An aspartate on a strand, set among aliphatic side chains and near a lysine-rich stretch, marks this site on a cyclic nucleotide-binding domain-containing protein. All structures and binding effects here were computed, and none was measured.

The target: MKSKKDINIWDPNEIVYKAGDKSVSAYLVLDGSAEIISADGVKLNSFGPNELFGEASLVLKSDRTVSVVAGPTGLSAKVISSANLRKRLQKDVFLSALVRKLETRLITANQKIDALSQKTKKSK

The starting nanobody, numbered sequentially rather than by an antibody scheme: DVQLQESGGGLVQAGGSLRLSCAASGSDDEFVVMGWWRQAPGKEREFVARIDYFGRILLADSVKGRFTISIDSAENTLALQMNRLKPEDTAVYYCFAVGEQRYWGQGTQVTVSS

A model of the two together, with the target as the first chain:
Amino acid sequence: MKSKKDINIWDPNEIVYKAGDKSVSAYLVLDGSAEIISADGVKLNSFGPNELFGEASLVLKSDRTVSVVAGPTGLSAKVISSANLRKRLQKDVFLSALVRKLETRLITANQKIDALSQKTKKSK
Amino acid sequence: DVQLQESGGGLVQAGGSLRLSCAASGSDDEFVVMGWWRQAPGKEREFVARIDYFGRILLADSVKGRFTISIDSAENTLALQMNRLKPEDTAVYYCFAVGEQRYWGQGTQVTVSS
């Protein structure tokens, strides 16, 4: 892996991070792909340009739950450190409010889905 | 505004050679990656070659040994030397560059006749 400014460049099939690693950053794909691999070595998904990965473990403040490798054409991605993300949210009241509004909407939607799922179980 | 302009496309007989160029304008910012993608009619765009700021080169398997990618730093231009061209190399070739974001050229047509 090589870096210039806030951009990392990986060769094809190079490991970006492994399951169990500490979560210190998220990545925005600029070119190539990031391949998501389960702990059992099964390819689960692929992220291409303008897609974000590694964000879930930052939000949950957890270790990485999956491994990520660079795709067959390599990977270049913008690095978004957890520290820089927190700092930007603390300094931008509008952006912080927007993110919280979207979070609240998602939590409410998930609670509705859970409630509907429990109704389905009870009607059996 | 960053603009990428391809040139050097055209019609060539199978076994022949072409040299594509891509000139960058509109910014003095350094690019971290530059390269080429191509798209044949009715197909998805496919990777051809890239070179990074550190000089590391990646070529698609289908073009290894036939294509060479380079940067002329004096002219700030990206080049793709294409030798032993085959009809399956027929496509629109797009220059791309990665800096603050990903930039694309408008494309140049390469047609290889049998």

That aspartate, target D31, began in a salt bridge with the binder's CDR3, while CDR1 and CDR2 lay along the target's N-terminal segment. Each trial was made on the baseline, the best design up to that point.

The first trial made D52->W and R56->F in CDR2. D52 had grazed target I9, while R56 had touched target K2, hydrogen-bonded to the I9 backbone and paired with D11. In prediction, the variant performed worse than the baseline. It could not be placed reliably, perhaps because two aromatics crowded a charged patch.

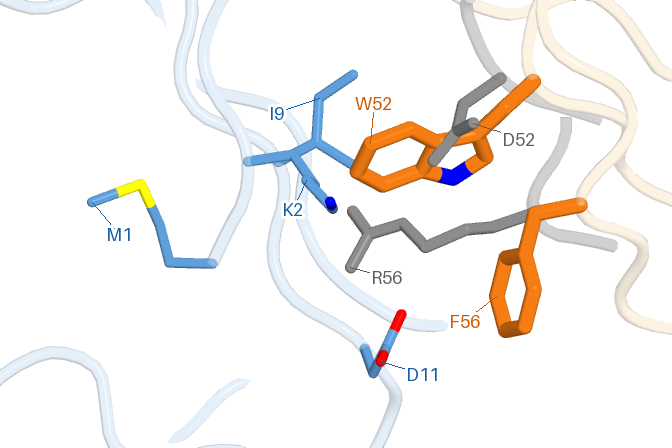
D52->W and R56->F near target K2, I9 and D11, with old side chains gray, new ones orange and target residues blue. Each close-up shows one of several predicted models, with close polar atoms joined by dashes; the text follows the consensus of the predictions, so the two can differ.

Next came V32->A in CDR1 and V98->I in CDR3. V32 had rested on target K4, I7 and I9, and V98 on target L30 and D31. The changes were predicted to make the binder far more potent, and the variant became the baseline. A32 let go of target I9, I98 added target I7, and binder E30 gained a backbone hydrogen bond to target K4. Shifting bulk between the loops may have seated them better.

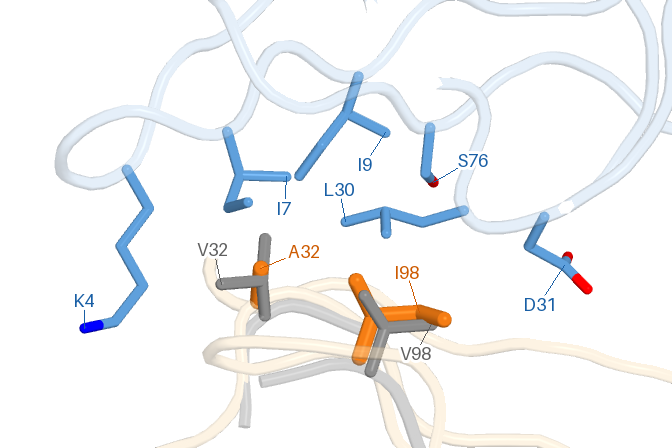
V32->A and V98->I near target K4, I7, I9, L30 and D31.

R56->A and G99->L replaced the arginine paired with target D11 and a CDR3 glycine that skimmed target I7 and L30. Judged against the baseline, they conferred improved predicted binding and were kept. Neither new residue made much contact, and I98 left target D31, but binder D52 gained a salt bridge to target K2. Removing the arginine may have freed that lysine to pair.

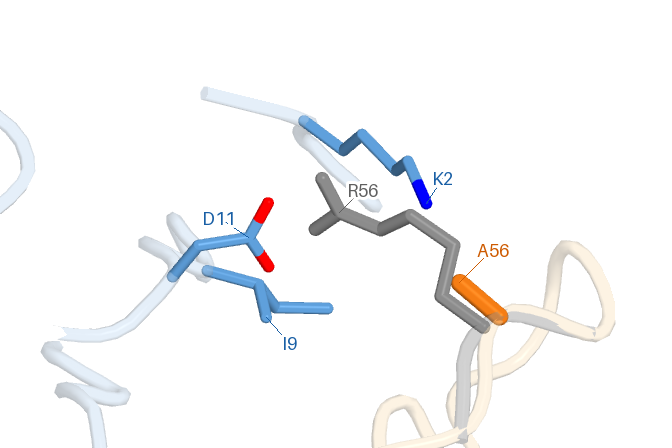
R56->A near target K2, I9 and D11.

D29->E lengthened a CDR1 acid paired with target K5, and Q101->E altered a CDR3 residue brushing target L30. The variant performed on par with the baseline in modelling and was not adopted. The contacts were unchanged, suggesting that either acid could reach the lysine.

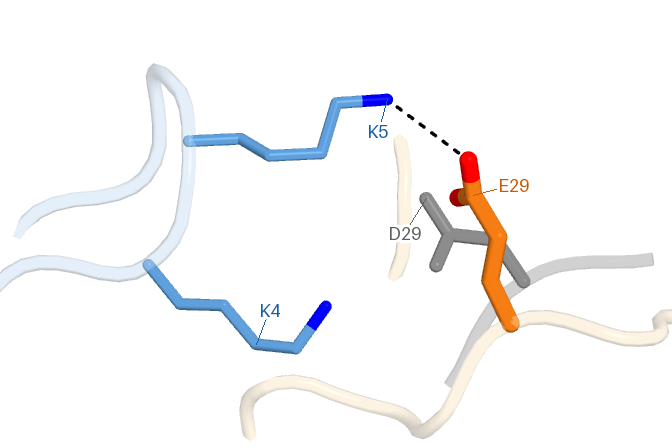
D29->E near target K4 and K5.

A56->R and I98->V restored two starting residues. A56 had scarcely reached target K2, while I98 had covered target I7 and L30. The pair was predicted to render the binder less potent. R56 recovered its contacts, but binder D52 lost its bridge to target K2, and V98 fell short of target I7. Either loss could have outweighed the recovery.

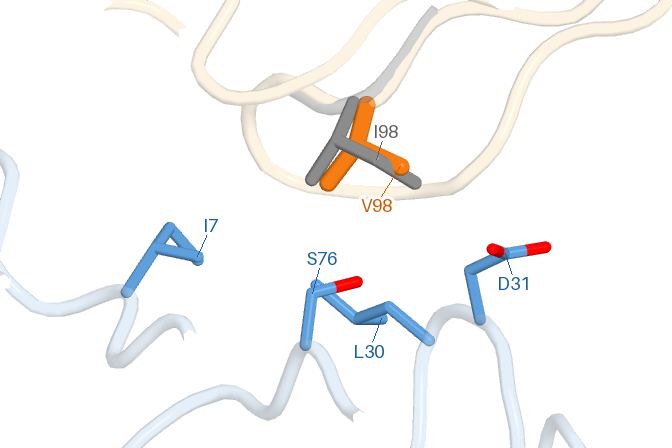
I98->V near target I7, L30 and D31.

V33->R and F54->Q replaced a CDR1 valine on target I9 and a CDR2 ring on target K2 and S3. Together they conferred greatly diminished predicted binding. R33 reached target D31 and the W10 backbone, but binder A32 came off target K4 and I7, and Q54 held only target K2. Accommodating the long arginine probably disturbed CDR1 packing.

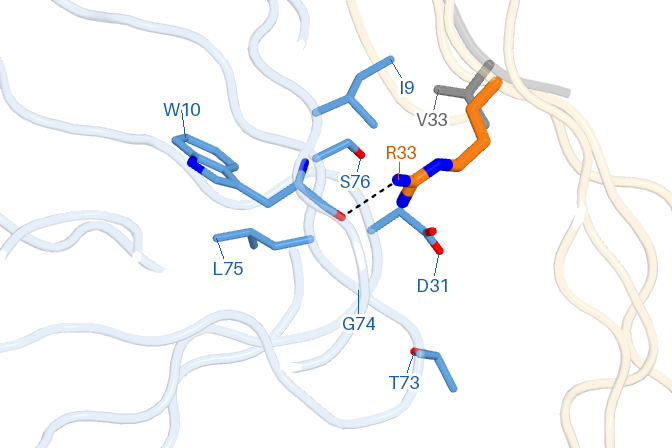
V33->R near target I9, W10 and D31.

D29->Y and F31->T followed in CDR1, where D29 had paired with target K5 and F31 had grazed target K4. The modelled variant performed far worse than the baseline. No dependable pose emerged; the acid may have been needed, or F31 may have supported the loop.

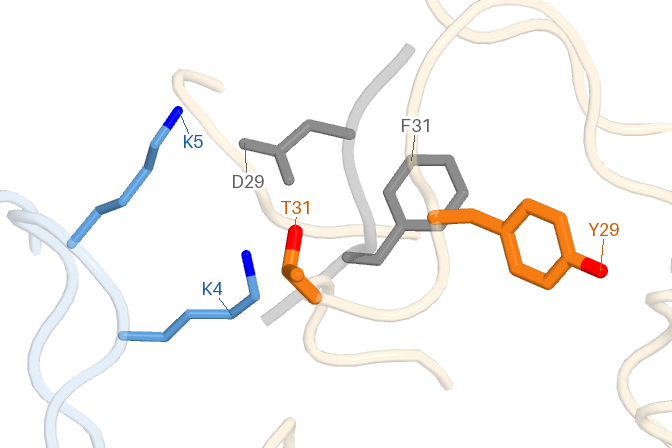
D29->Y and F31->T, laid onto the earlier pose, near target K4 and K5.

In CDR3, F96->Y and Q101->R changed a ring lying against target D31 and the glutamine beside target L30. They were predicted to leave the binder far less potent. Y96 hydrogen-bonded to D31, but the binder's framework W37 lost its own bond there, and binder A32 and V33 lost packing. The hydroxyl may have displaced a better partner.

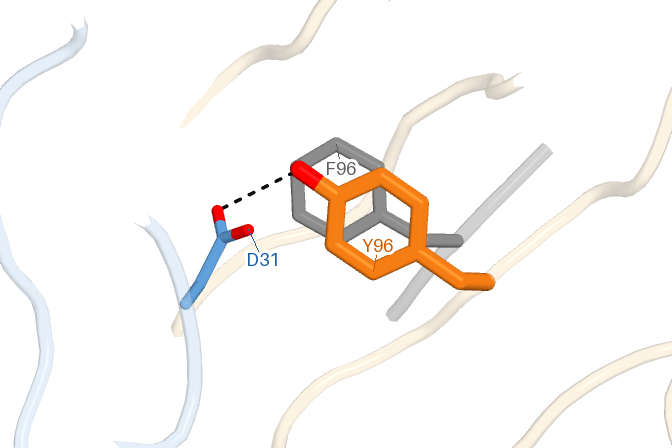
F96->Y beside target D31.

Then came L58->G and R102->H. L58, in CDR2, had lain on target P12 and T73. R102, in CDR3, had bridged to target D31, bonded to the L30 backbone and leaned on P49. Against the baseline, the changes conferred much weaker computed binding. The pose was unresolved, but glycine offers no side chain for packing, and histidine lacks arginine's reach and steady charge.

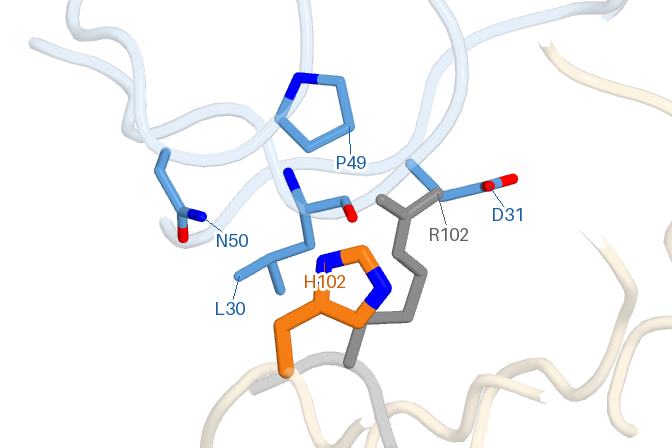
R102->H near target L30, D31 and P49.

D52->Q and L99->V changed the salt-bridge partner of target K2 and a leucine just touching target I7. The variant was predicted to perform far worse. Q52 settled on target I9 without the salt bridge, and binder E30 and R50 lost hydrogen bonds. The missing charge was the likelier cause, though it was not isolated.

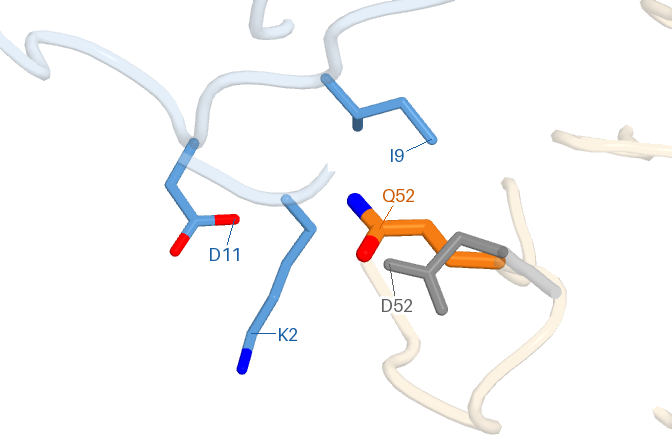
D52->Q near target K2, I9 and D11.

D29->F and R102->E replaced the residues that had formed salt bridges with target K5 and D31. Relative to the baseline, they were predicted to render the binder far less potent. The variant found no convincing placement, plausibly because both bridges were removed and an acid would now face target D31.

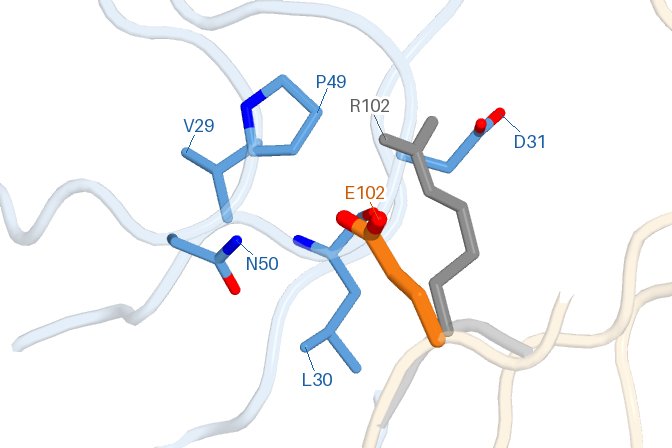
R102->E, laid onto the earlier pose, near target L30, D31 and P49.

I98->K and R102->A altered the isoleucine on target I7 and L30 and the arginine on target D31. They conferred sharply diminished predicted binding. There was no trustworthy pose to inspect, but a charge on an aliphatic patch and a lost salt bridge could each have hurt.

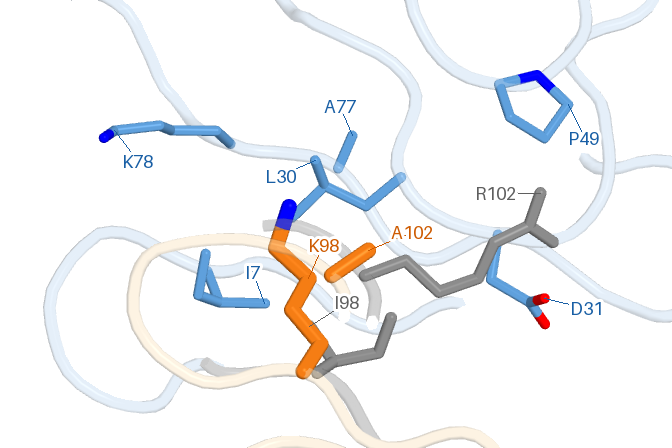
I98->K and R102->A, laid onto the earlier pose, near target I7, L30 and D31.

E30->T and F54->Q came next. Binder E30, in CDR1, had made a backbone hydrogen bond to target K4, and F54 had covered target K2 and S3. In prediction the variant performed better, and it became the baseline. T30 packed against K4, Q54 retained K2, and binder Y53 gained packing on target S3 and I9 and a bond to the S3 backbone. Smaller neighbours may have let the tyrosine settle. F54->Q appearing here also cast suspicion on V33->R for the earlier decline.

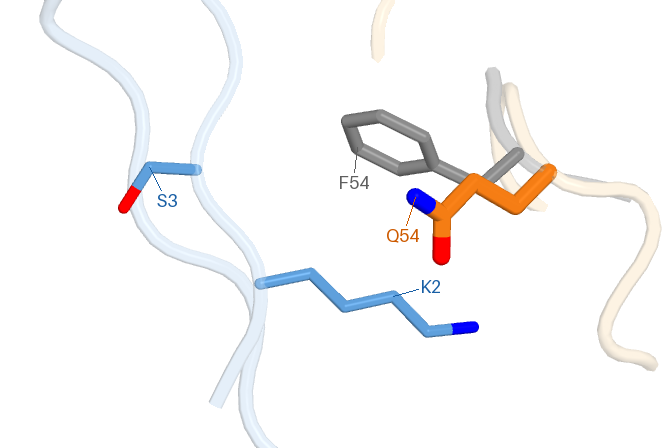
F54->Q near target K2 and S3.

D52->Q and Q54->M changed two residues in contact with target K2. They were predicted to make the binder less potent. Q52 touched the lysine without a salt bridge and M54 found no lasting contact, again suggesting that K2 favored an acid.

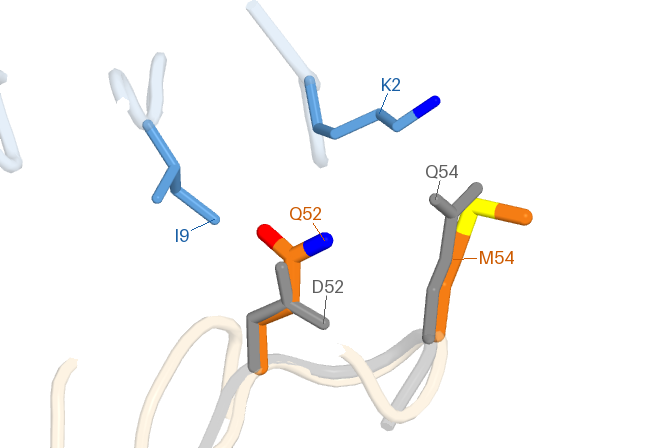
D52->Q and Q54->M near target K2 and I9.

D52->Y and I98->H replaced the acid on target K2 and the isoleucine on target I7 and L30. Judged against the baseline, they conferred far poorer modelled binding. The pose was uncertain, though neither ring seemed likely to replace the lost charge or aliphatic fit.

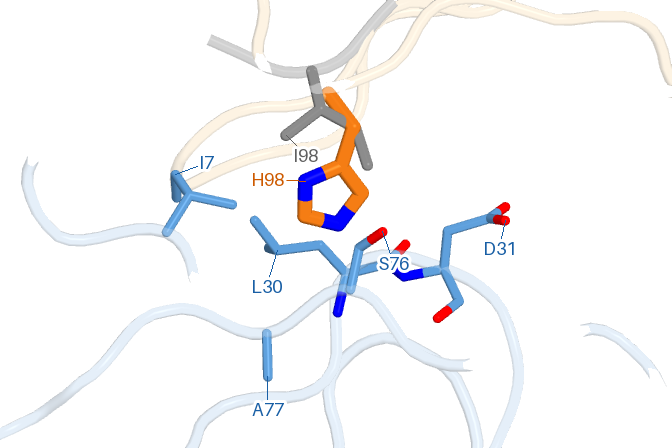
I98->H, laid onto the earlier pose, near target I7, L30 and D31.

L58->F and E100->K changed the leucine on target P12 and T73 and a CDR3 glutamate with a backbone hydrogen bond to target K78. The variant performed worse in prediction. F58 traded target T73 for D11, binder R50 lost its bonds to target W10 and D11, and K100 only brushed the target. The ring may have displaced R50, and K78 may have repelled the new lysine.

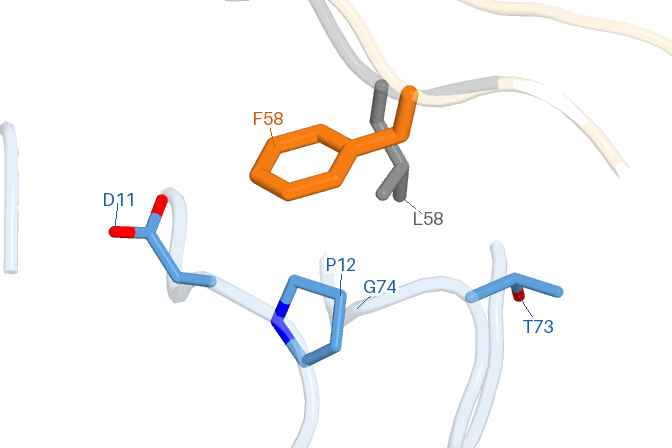
L58->F near target D11, P12 and T73.

The best design carried E30->T, V32->A, F54->Q, R56->A, V98->I and G99->L. Its interface was confidently modelled, and it was predicted to bind far better than the start: DVQLQESGGGLVQAGGSLRLSCAASGSDDTFAVMGWWRQAPGKEREFVARIDYQGAILLADSVKGRFTISIDSAENTLALQMNRLKPEDTAVYYCFAILEQRYWGQGTQVTVSS

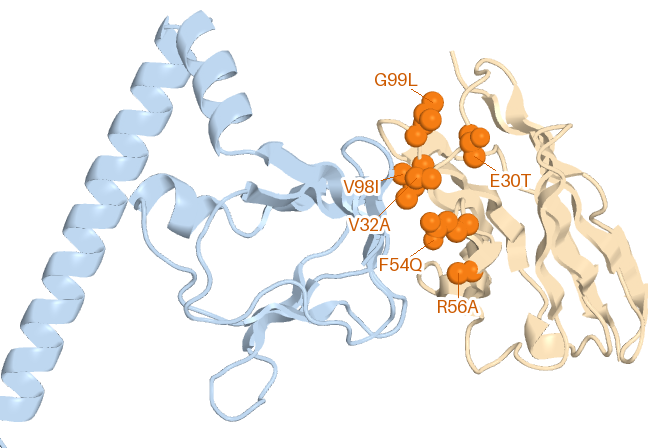
The final complex, target pale blue and binder pale orange, with side chains that differ from the start as orange spheres.

Because changes came in pairs, single-position preferences remained inferences. The predictions favored matched charges: binder R102 on target D31, supported by binder W37 and F96; binder R50 on target D11; and acids at binder 29 and 52 for target K5 and K2. They also favored modest aliphatic side chains, with binder A32, V33 and I98 over target I7, I9 and L30, and binder L58 on target P12 and T73. Smaller residues at binder 30, 54 and 56 accompanied better contacts from D52 and Y53. The changes to avoid were those that removed the favored salt bridges, put charge on the aliphatic patch, or added bulk at binder 52, 58 or 96.